# Mutating a nanobody against ThiS

The target was the sulfur carrier protein ThiS from Bacteroidota.

Target sequence: MNITINSKFLELPSNATLSQAILLHIGESAKGLAVALNAEVIPKANWDTQILYPNDQILIIKATQGG

Starting nanobody, numbered sequentially along the chain: QVQLVESGGGLVQPGGSLRLSCAASGSLSKYSVIGWYRQAPGKQRELVAHISSGGSTGYADSVKGRFTISRDNAKNTVYLQMNSLKPEDTAVYYCNEFAASEDDDDDDYLKAYMSWGQGTQVTVSS

Backbone model:
Amino acid sequence: MNITINSKFLELPSNATLSQAILLHIGESAKGLAVALNAEVIPKANWDTQILYPNDQILIIKATQGG
Amino acid sequence: QVQLVESGGGLVQPGGSLRLSCAASGSLSKYSVIGWYRQAPGKQRELVAHISSGGSTGYADSVKGRFTISRDNAKNTVYLQMNSLKPEDTAVYYCNEFAASEDDDDDDYLKAYMSWGQGTQVTVSS
């Protein structure tokens, strides 16, 4: 299935979770991230259980310049 | 946290252009993405375009090459230039700040929030 992260398409298996999509996009641990799915903030505690559907839109903020 | 005010919506013929503005009434977060979303009748709200505090942009595939998001930091305003408008672009357009806080003493992820404008109607009809 296709979803987007920061408007870039990503191909995922059926039943993929938000946590799996984040790991694939970032390629490292989920440190210093904020994530929204379809215009709703998703807390980290829910990333492992959030199932993705075709055409889901994800935005990720990464604080790479923090102090 | 900030107030967002959209303007520039209206009625336009197919092939026409509009420029939407999103003015923020306070300081935007240093870790934020300003986005334009739209919602057509009977459809889910969808992300159309976004711009980060660092200036990185992204677009939904359906608007790529037709819409341009930009930012004027001196005016604290984000713009959406919409060209070559089609009937399927008809929707209420919402400006949004998706913002993250570094100040979280409980764990190592960023707390985040969203701030929404009231929306502006764009109608593309002959």

Every structure here was computed, and every statement about binding is a prediction rather than a measurement.

Mutant 1. The nanobody received three mutations: Val33 to Met in CDR1, and Phe98 to Trp and Met114 to Lys in CDR3. On the target, Val33 had touched Ile61, Met114 had touched Ala39, and Phe98 had rested on Ala34, Val35, Ala36, Val41, Leu59 and Ile61. Predicted affinity fell sharply, so the starting design remained the current lead. No reliable pose emerged. Extra bulk or charge may have disrupted this hydrophobic patch, but no one mutation could be blamed.

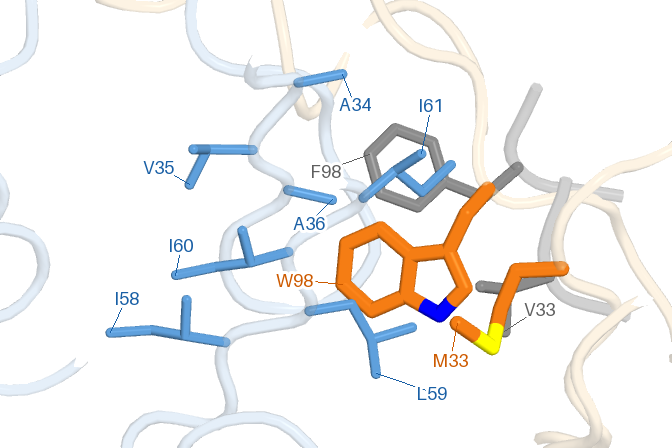
Phe98 to Trp and Val33 to Met, overlaid on the earlier pose near target Ala34, Leu59 and Ile61, with old side chains gray, new ones orange and target residues blue. The close-ups each come from a single predicted structure, whose polar contacts are dashed; the discussion ignores those that don't recur across predictions.

Mutant 2. Gly58 to Asp in CDR2 was paired with Tyr109 to Val in CDR3. The glycine had only grazed target Ser7, while the tyrosine lay against target Lys44. The pair was predicted to impair binding and was dropped. The mutant's placement was too uncertain for contacts to explain why.

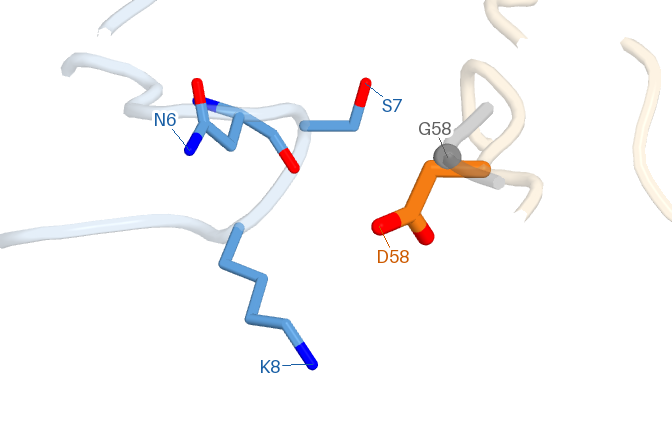
Gly58 to Asp beside target Asn6, Ser7 and Lys8.

Mutant 3. Tyr59 to Ser changed a CDR2 residue that had just brushed target Ser7. Predicted affinity held about steady, and the tyrosine was kept. Serine made the same faint contact, suggesting that the ring contributed little to this interface.

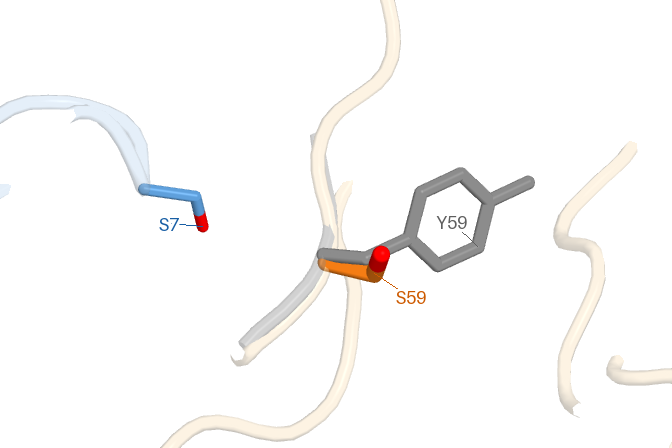
Tyr59 to Ser near target Ser7.

Mutant 4. Asp104 to Tyr altered a CDR3 residue with no lasting contact with the target. The modelled interface improved, and this mutant became the current lead. The new ring settled against target Gly32, and the nanobody's Tyr109 gained contact with target Trp47. Glycine leaves its backbone exposed, which probably gave a flat aromatic ring a better resting place than it gave a short, charged aspartate.

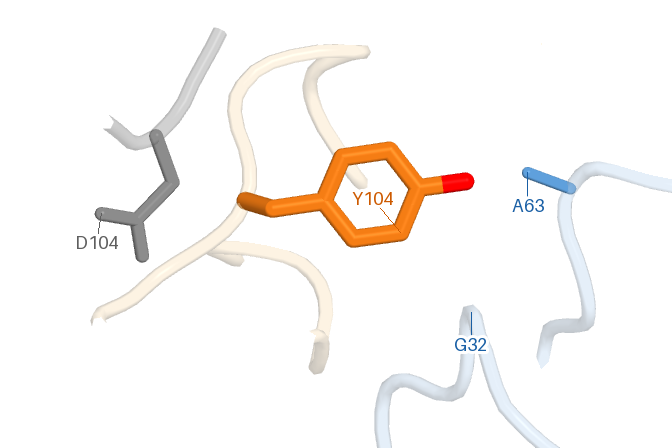
Asp104 to Tyr with target Gly32 and Ala63.

Mutant 5. Tyr104 to Arg replaced the ring lying on target Gly32. Predicted affinity was lower, so tyrosine stayed. Arginine scarcely reached Gly32. With both charged residues faring worse than tyrosine, the earlier gain seemed to come from ring packing more than from removing a negative charge.

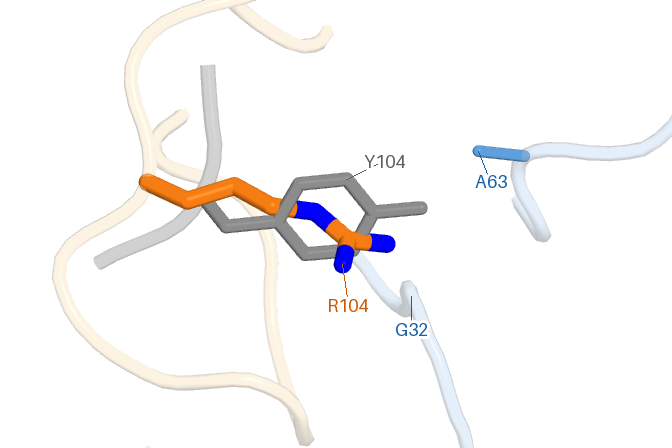
Tyr104 to Arg with target Gly32 and Ala63.

Mutant 6. Two CDR3 mutations came together, Glu102 to Tyr and Leu110 to Pro. Glu102 had no stable contact. Leu110 had touched target Gly32, Leu33 and Ala63, with a backbone hydrogen bond to Leu33. Predicted affinity rose, and both mutations entered the current lead. Tyr102 lay along Ala63, Thr64 and Gln65 in the target's C-terminal tail, pairing its backbone with those of Thr64 and Gly66. The nanobody's Ala100 also bonded to the Thr64 backbone. Pro110 kept Gly32 and Ala63 but lost the hydrogen bond, which proline cannot donate. Gripping the tail may have outweighed that loss, though neither mutation was tested alone.

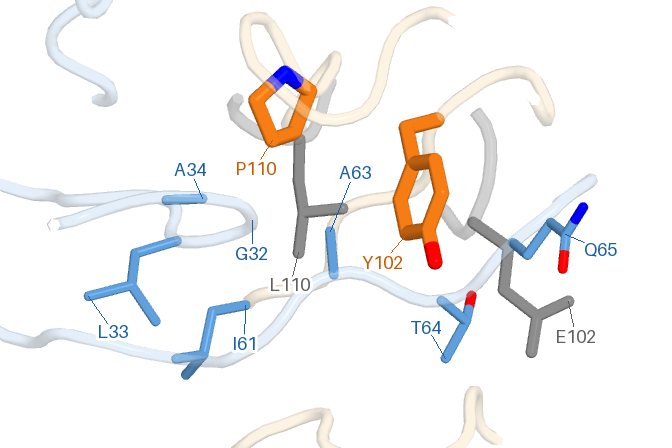
Leu110 to Pro and Glu102 to Tyr with target Gly32, Leu33, Ala63, Thr64 and Gln65.

Mutant 7. Ser101 to Asn and Tyr102 to Phe changed neighbouring CDR3 residues on the target's tail, where the serine had touched Gly67 and the tyrosine had run from Ala63 to Gly66. The modelled interface deteriorated, and neither was retained. Asn101 found no steady partner, Phe102 only skimmed Thr64, and the backbone bonds from positions 100 and 102 disappeared. The loop apparently slipped along the tail, but either mutation could have caused that.

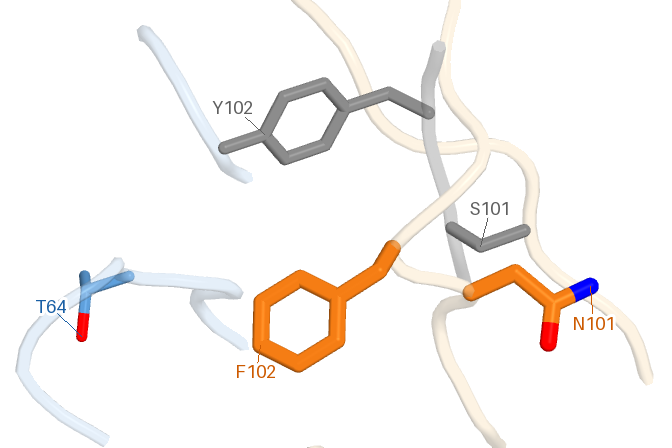
Tyr102 to Phe and Ser101 to Asn near target Thr64, with the earlier nanobody overlaid on the new pose.

Mutant 8. Gly58 to Arg was combined with Ala99 to Phe in CDR3. The old residues had made only glancing contact with target Ser7 and Ile61, respectively. Predicted affinity decreased steeply, and the current lead stood. The mutant could not be placed with confidence. Both mutations put large side chains where tiny ones had been, so crowding was a plausible cause.

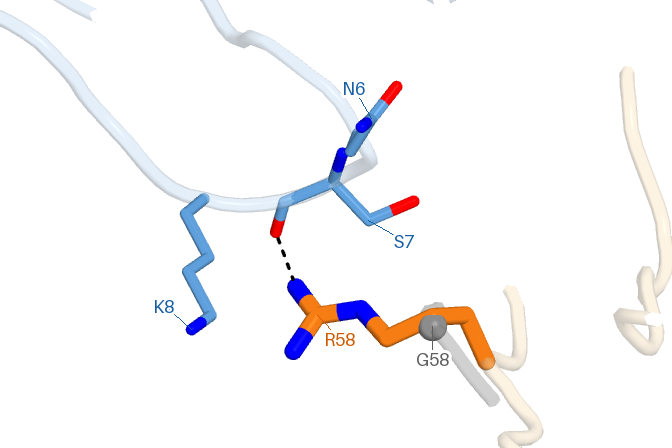
Gly58 to Arg beside target Asn6, Ser7 and Lys8.

Mutant 9. Ala112 to Val enlarged a CDR3 residue resting on target Val41. This was predicted to impair binding severely and was set aside. Valine reached both Ala34 and Val41, but the nanobody's Phe98 lost Val41, Pro110 left target Gly32, and Asp108 lost its bond to target Lys44. In this setting, the branched side chain seemed to gain contact by displacing its neighbours.

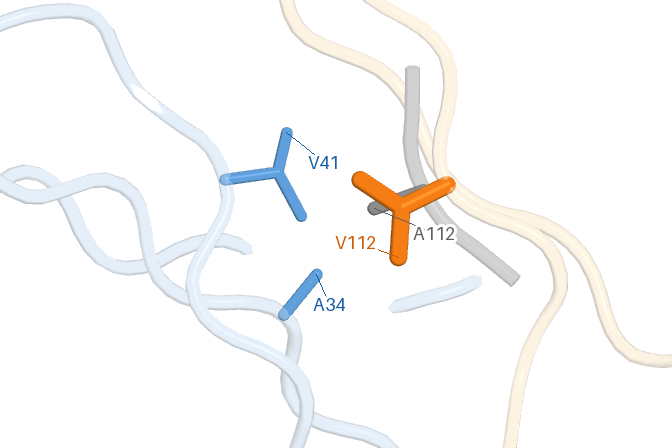
Ala112 to Val with target Ala34 and Val41.

Mutant 10. Gly58 to Ser was the sole mutation, at the position that grazed target Ser7. Predicted affinity was much lower, and glycine was kept. The serine formed a hydrogen bond to Ser7, yet framework Leu47 came away from target Gln57 and Leu59, and CDR2's His50 stopped packing against target Asn6. Even a small side chain may have pushed this edge of the interface apart, or the backbone may have needed glycine's flexibility.

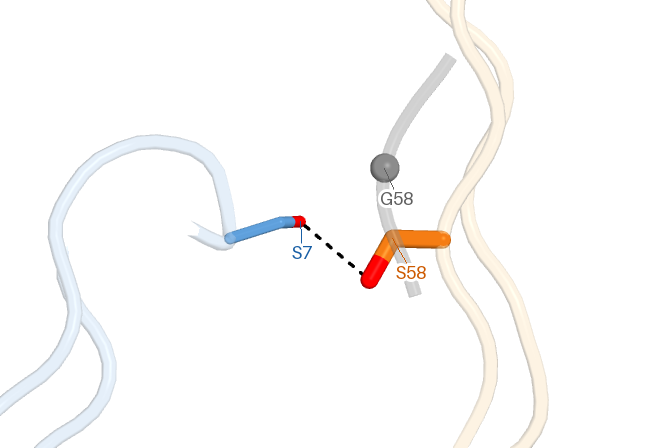
Gly58 to Ser beside target Ser7.

Mutant 11. Ser101 to Asn was tried with Tyr104 to Ser. In the current lead, Ser101 touched target Gly67 and Tyr104 now lay on target Gln65. Predicted affinity fell, and both mutations were discarded. Asn101 merely brushed Ala63 and Thr64, Ser104 held nothing consistently, and the nanobody's Tyr102 lost its backbone bond to Gly66. This fitted the value of a ring at 104, although Asn101 may have shared the blame.

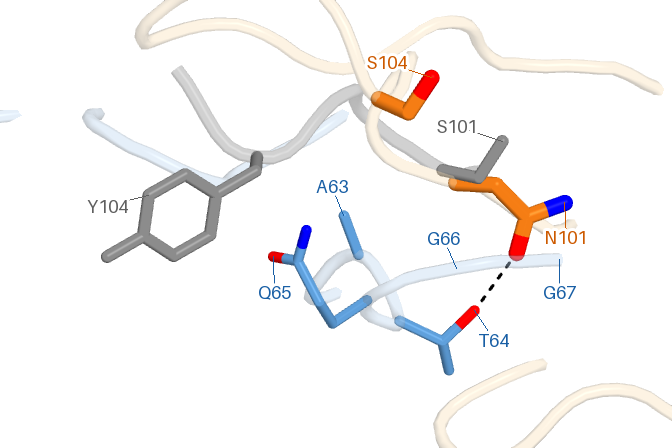
Ser101 to Asn and Tyr104 to Ser along the target's tail, from Ala63 to Gly67.

Mutant 12. Asp108 to Asn removed the charge from a CDR3 residue whose backbone had hydrogen-bonded to target Lys44. The modelled interface deteriorated, so aspartate stayed. Asn108 had no persistent contact, and the nanobody's Ala100 lost its hold on target Ala63 and Thr64. Because Asp and Asn are similar in shape, the negative charge may have helped position the loop near target Lys31 and Lys44.

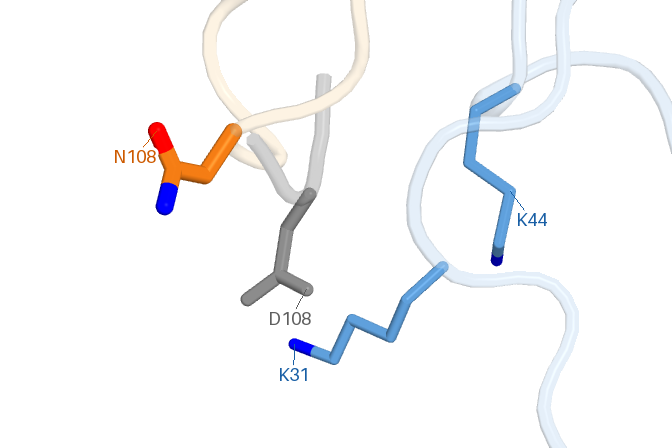
Asp108 to Asn with target Lys31 and Lys44.

Mutant 13. Tyr31 to Asp in CDR1 joined Ser101 to Asp and Ala112 to Val in CDR3. On the target, Tyr31 had touched Lys62 and Thr64, Ser101 had touched Gly67, and Ala112 had touched Val41. Predicted affinity increased, and all three passed into the current lead. Asp31 packed against Lys62, Ala63 and Thr64 and hydrogen-bonded to both the backbone and side chain of Thr64. The nanobody's Lys30 gained bonds to Thr64 and Gly66, while its Ala100 let go of Thr64. Asp101 hardly touched Ala63, and Val112 again reached Ala34 and Val41. The polar grip of CDR1 on the tail was a plausible source of the gain, though it was never isolated. Since Val112 had done badly alone, its effect may have depended on the accompanying mutations.

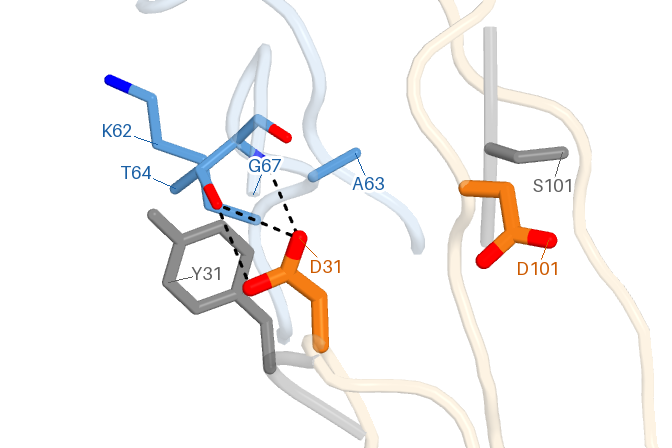
Tyr31 to Asp and Ser101 to Asp with target Lys62, Ala63, Thr64 and Gly67.

Mutant 14. Ser32 to Lys lengthened a CDR1 residue in marginal contact with target Ile61. Predicted affinity was essentially unchanged, and the mutation was not adopted. Lysine touched Ile61 just as lightly, so the extra length and charge apparently found little use.

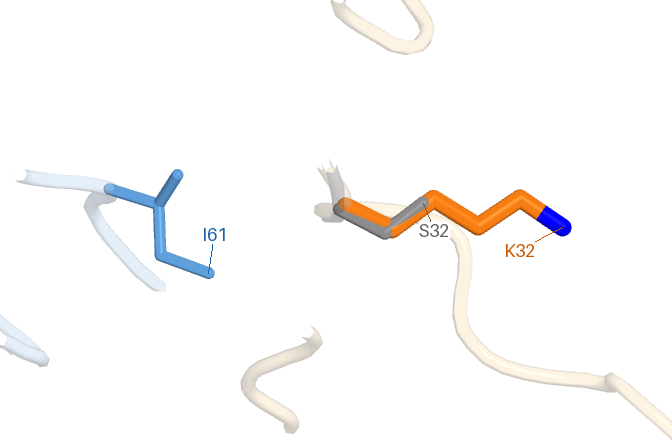
Ser32 to Lys near target Ile61.

Mutant 15. Pro110 to Val replaced a ring that now nestled against target Gly32, Leu33 and Ala63. The mutation was predicted to impair binding, and proline remained. Valine kept only Gly32, while the nanobody's Tyr109 left target Lys44 and its Asp31 left target Lys62. Proline's compact, rigid ring probably helped hold CDR3 against this surface.

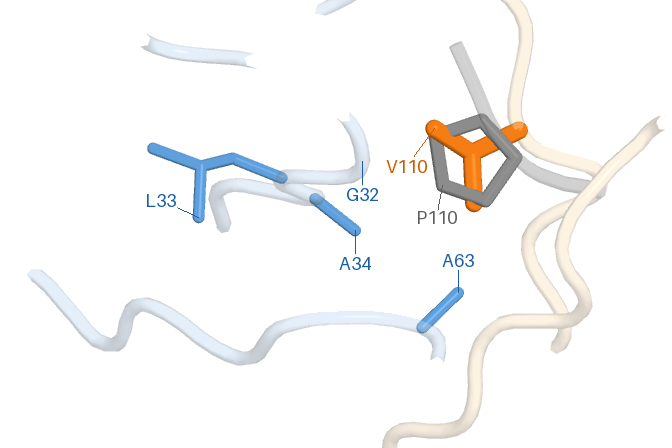
Pro110 to Val with target Gly32, Leu33, Ala34 and Ala63.

Mutant 16. Gly58 to Ala accompanied Tyr102 to Thr. The glycine had skimmed target Ser7, and the tyrosine had packed on target Thr64 and Gln65. Predicted affinity fell a long way, leaving the current lead in place. Ala58 grazed Asn6 and Ser7, Thr102 touched Ala63 and Gln65, and the backbone bond between the nanobody's Asp108 and target Gly32 was lost. Given the result with serine, position 58 was a suspect, but losing the ring could also have mattered.

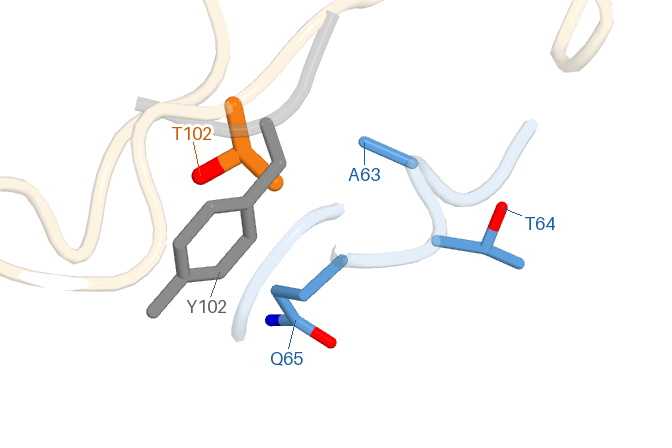
Tyr102 to Thr with target Ala63, Thr64 and Gln65.

Mutant 17. Tyr109 to His put a smaller ring in place of the one lying on target Lys44. The modelled interface was about as good as before, and tyrosine was retained. Histidine made little contact with Lys44, but the nanobody's Asp108 packed against it, and Asp107 took over the backbone bond to target Gly32. The loop appeared able to compensate.

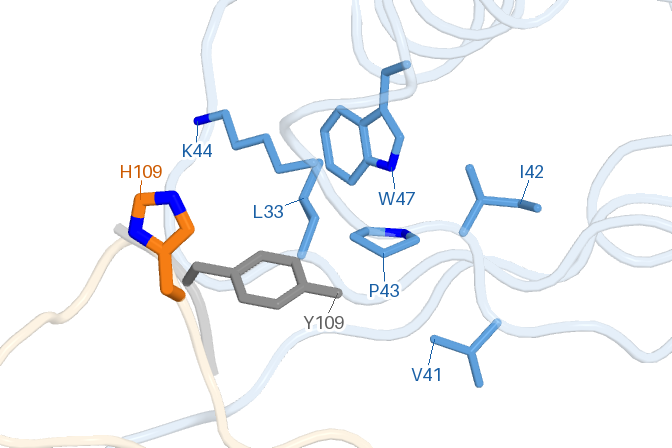
Tyr109 to His with target Val41, Pro43, Lys44 and Trp47.

Mutant 18. Gly58 to Asn was paired with Pro110 to Asn. The glycine had brushed target Ser7, and the proline had covered target Gly32, Leu33 and Ala63. Predicted affinity was far lower, and neither mutation was kept. Asn58 only grazed Asn6, Ser7 and Lys8, Asn110 scarcely met Gly32 and Leu33, and the nanobody's Lys30 lost its bonds to the tail. Both positions had proved sensitive on their own, so both may have contributed.

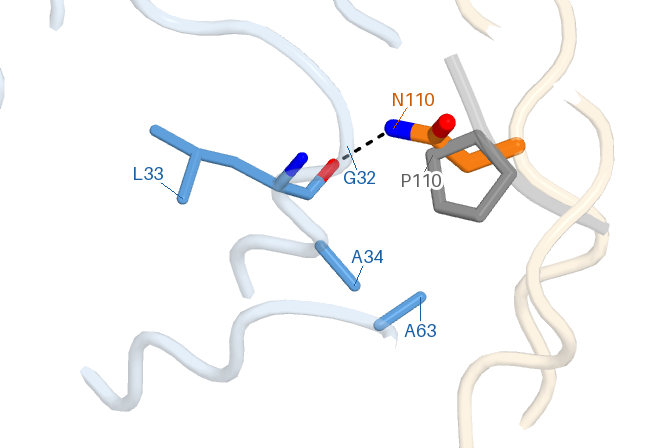
Pro110 to Asn with target Gly32, Leu33, Ala34 and Ala63.

The best design overall was mutant 13, with a confidently modelled interface and much higher predicted affinity than the starting nanobody. It carried Tyr31 to Asp, Ser101 to Asp, Glu102 to Tyr, Asp104 to Tyr, Leu110 to Pro and Ala112 to Val.

Final sequence: QVQLVESGGGLVQPGGSLRLSCAASGSLSKDSVIGWYRQAPGKQRELVAHISSGGSTGYADSVKGRFTISRDNAKNTVYLQMNSLKPEDTAVYYCNEFAADYDYDDDDYPKVYMSWGQGTQVTVSS

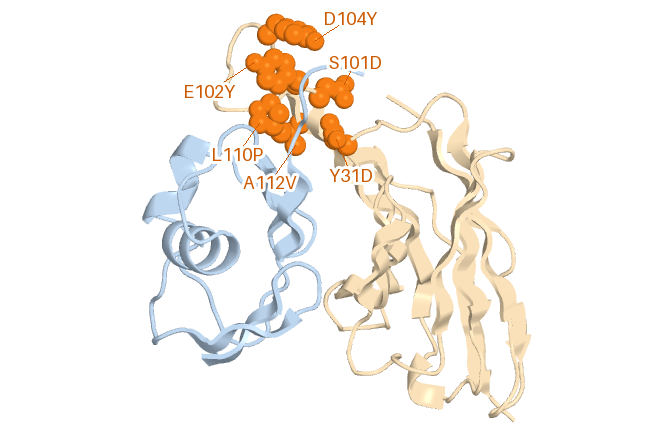
The whole final complex, with the target pale blue, the nanobody pale orange and side chains that differ from the start shown as orange spheres.

The predictions favored a binder that covered the target's hydrophobic strands and also held its tail. Phe98 sat at the centre, on target Ala34 to Ala36, Val41, Leu59 and Ile61, surrounded by the nanobody's nonpolar Val33, Ala100, Val112 and Met114. Its Tyr37 and Trp116 covered target Ala39, while Leu47 and His50 held the edge around target Asn6, Ser7, Gln57 and Leu59. For the tail, the favored design offered hydrogen-bonding side chains at 30 and 31 and tyrosines at 102 and 104. Near target Gly32, the predictions preferred proline at 110 and aspartate at 108, with the nanobody's Asp107 forming a salt bridge to target Lys31.

The clearest thing to avoid was a side chain at nanobody position 58: every mutant with one had lower predicted affinity, although only serine was tested alone. Charged or small residues at 104 also fared poorly, and added bulk around Phe98 was risky, with valine at 112 succeeding only alongside other mutations. Positions 32, 59 and 109 tolerated the single mutations tried there. A new contact was favored only when the surrounding interface held together.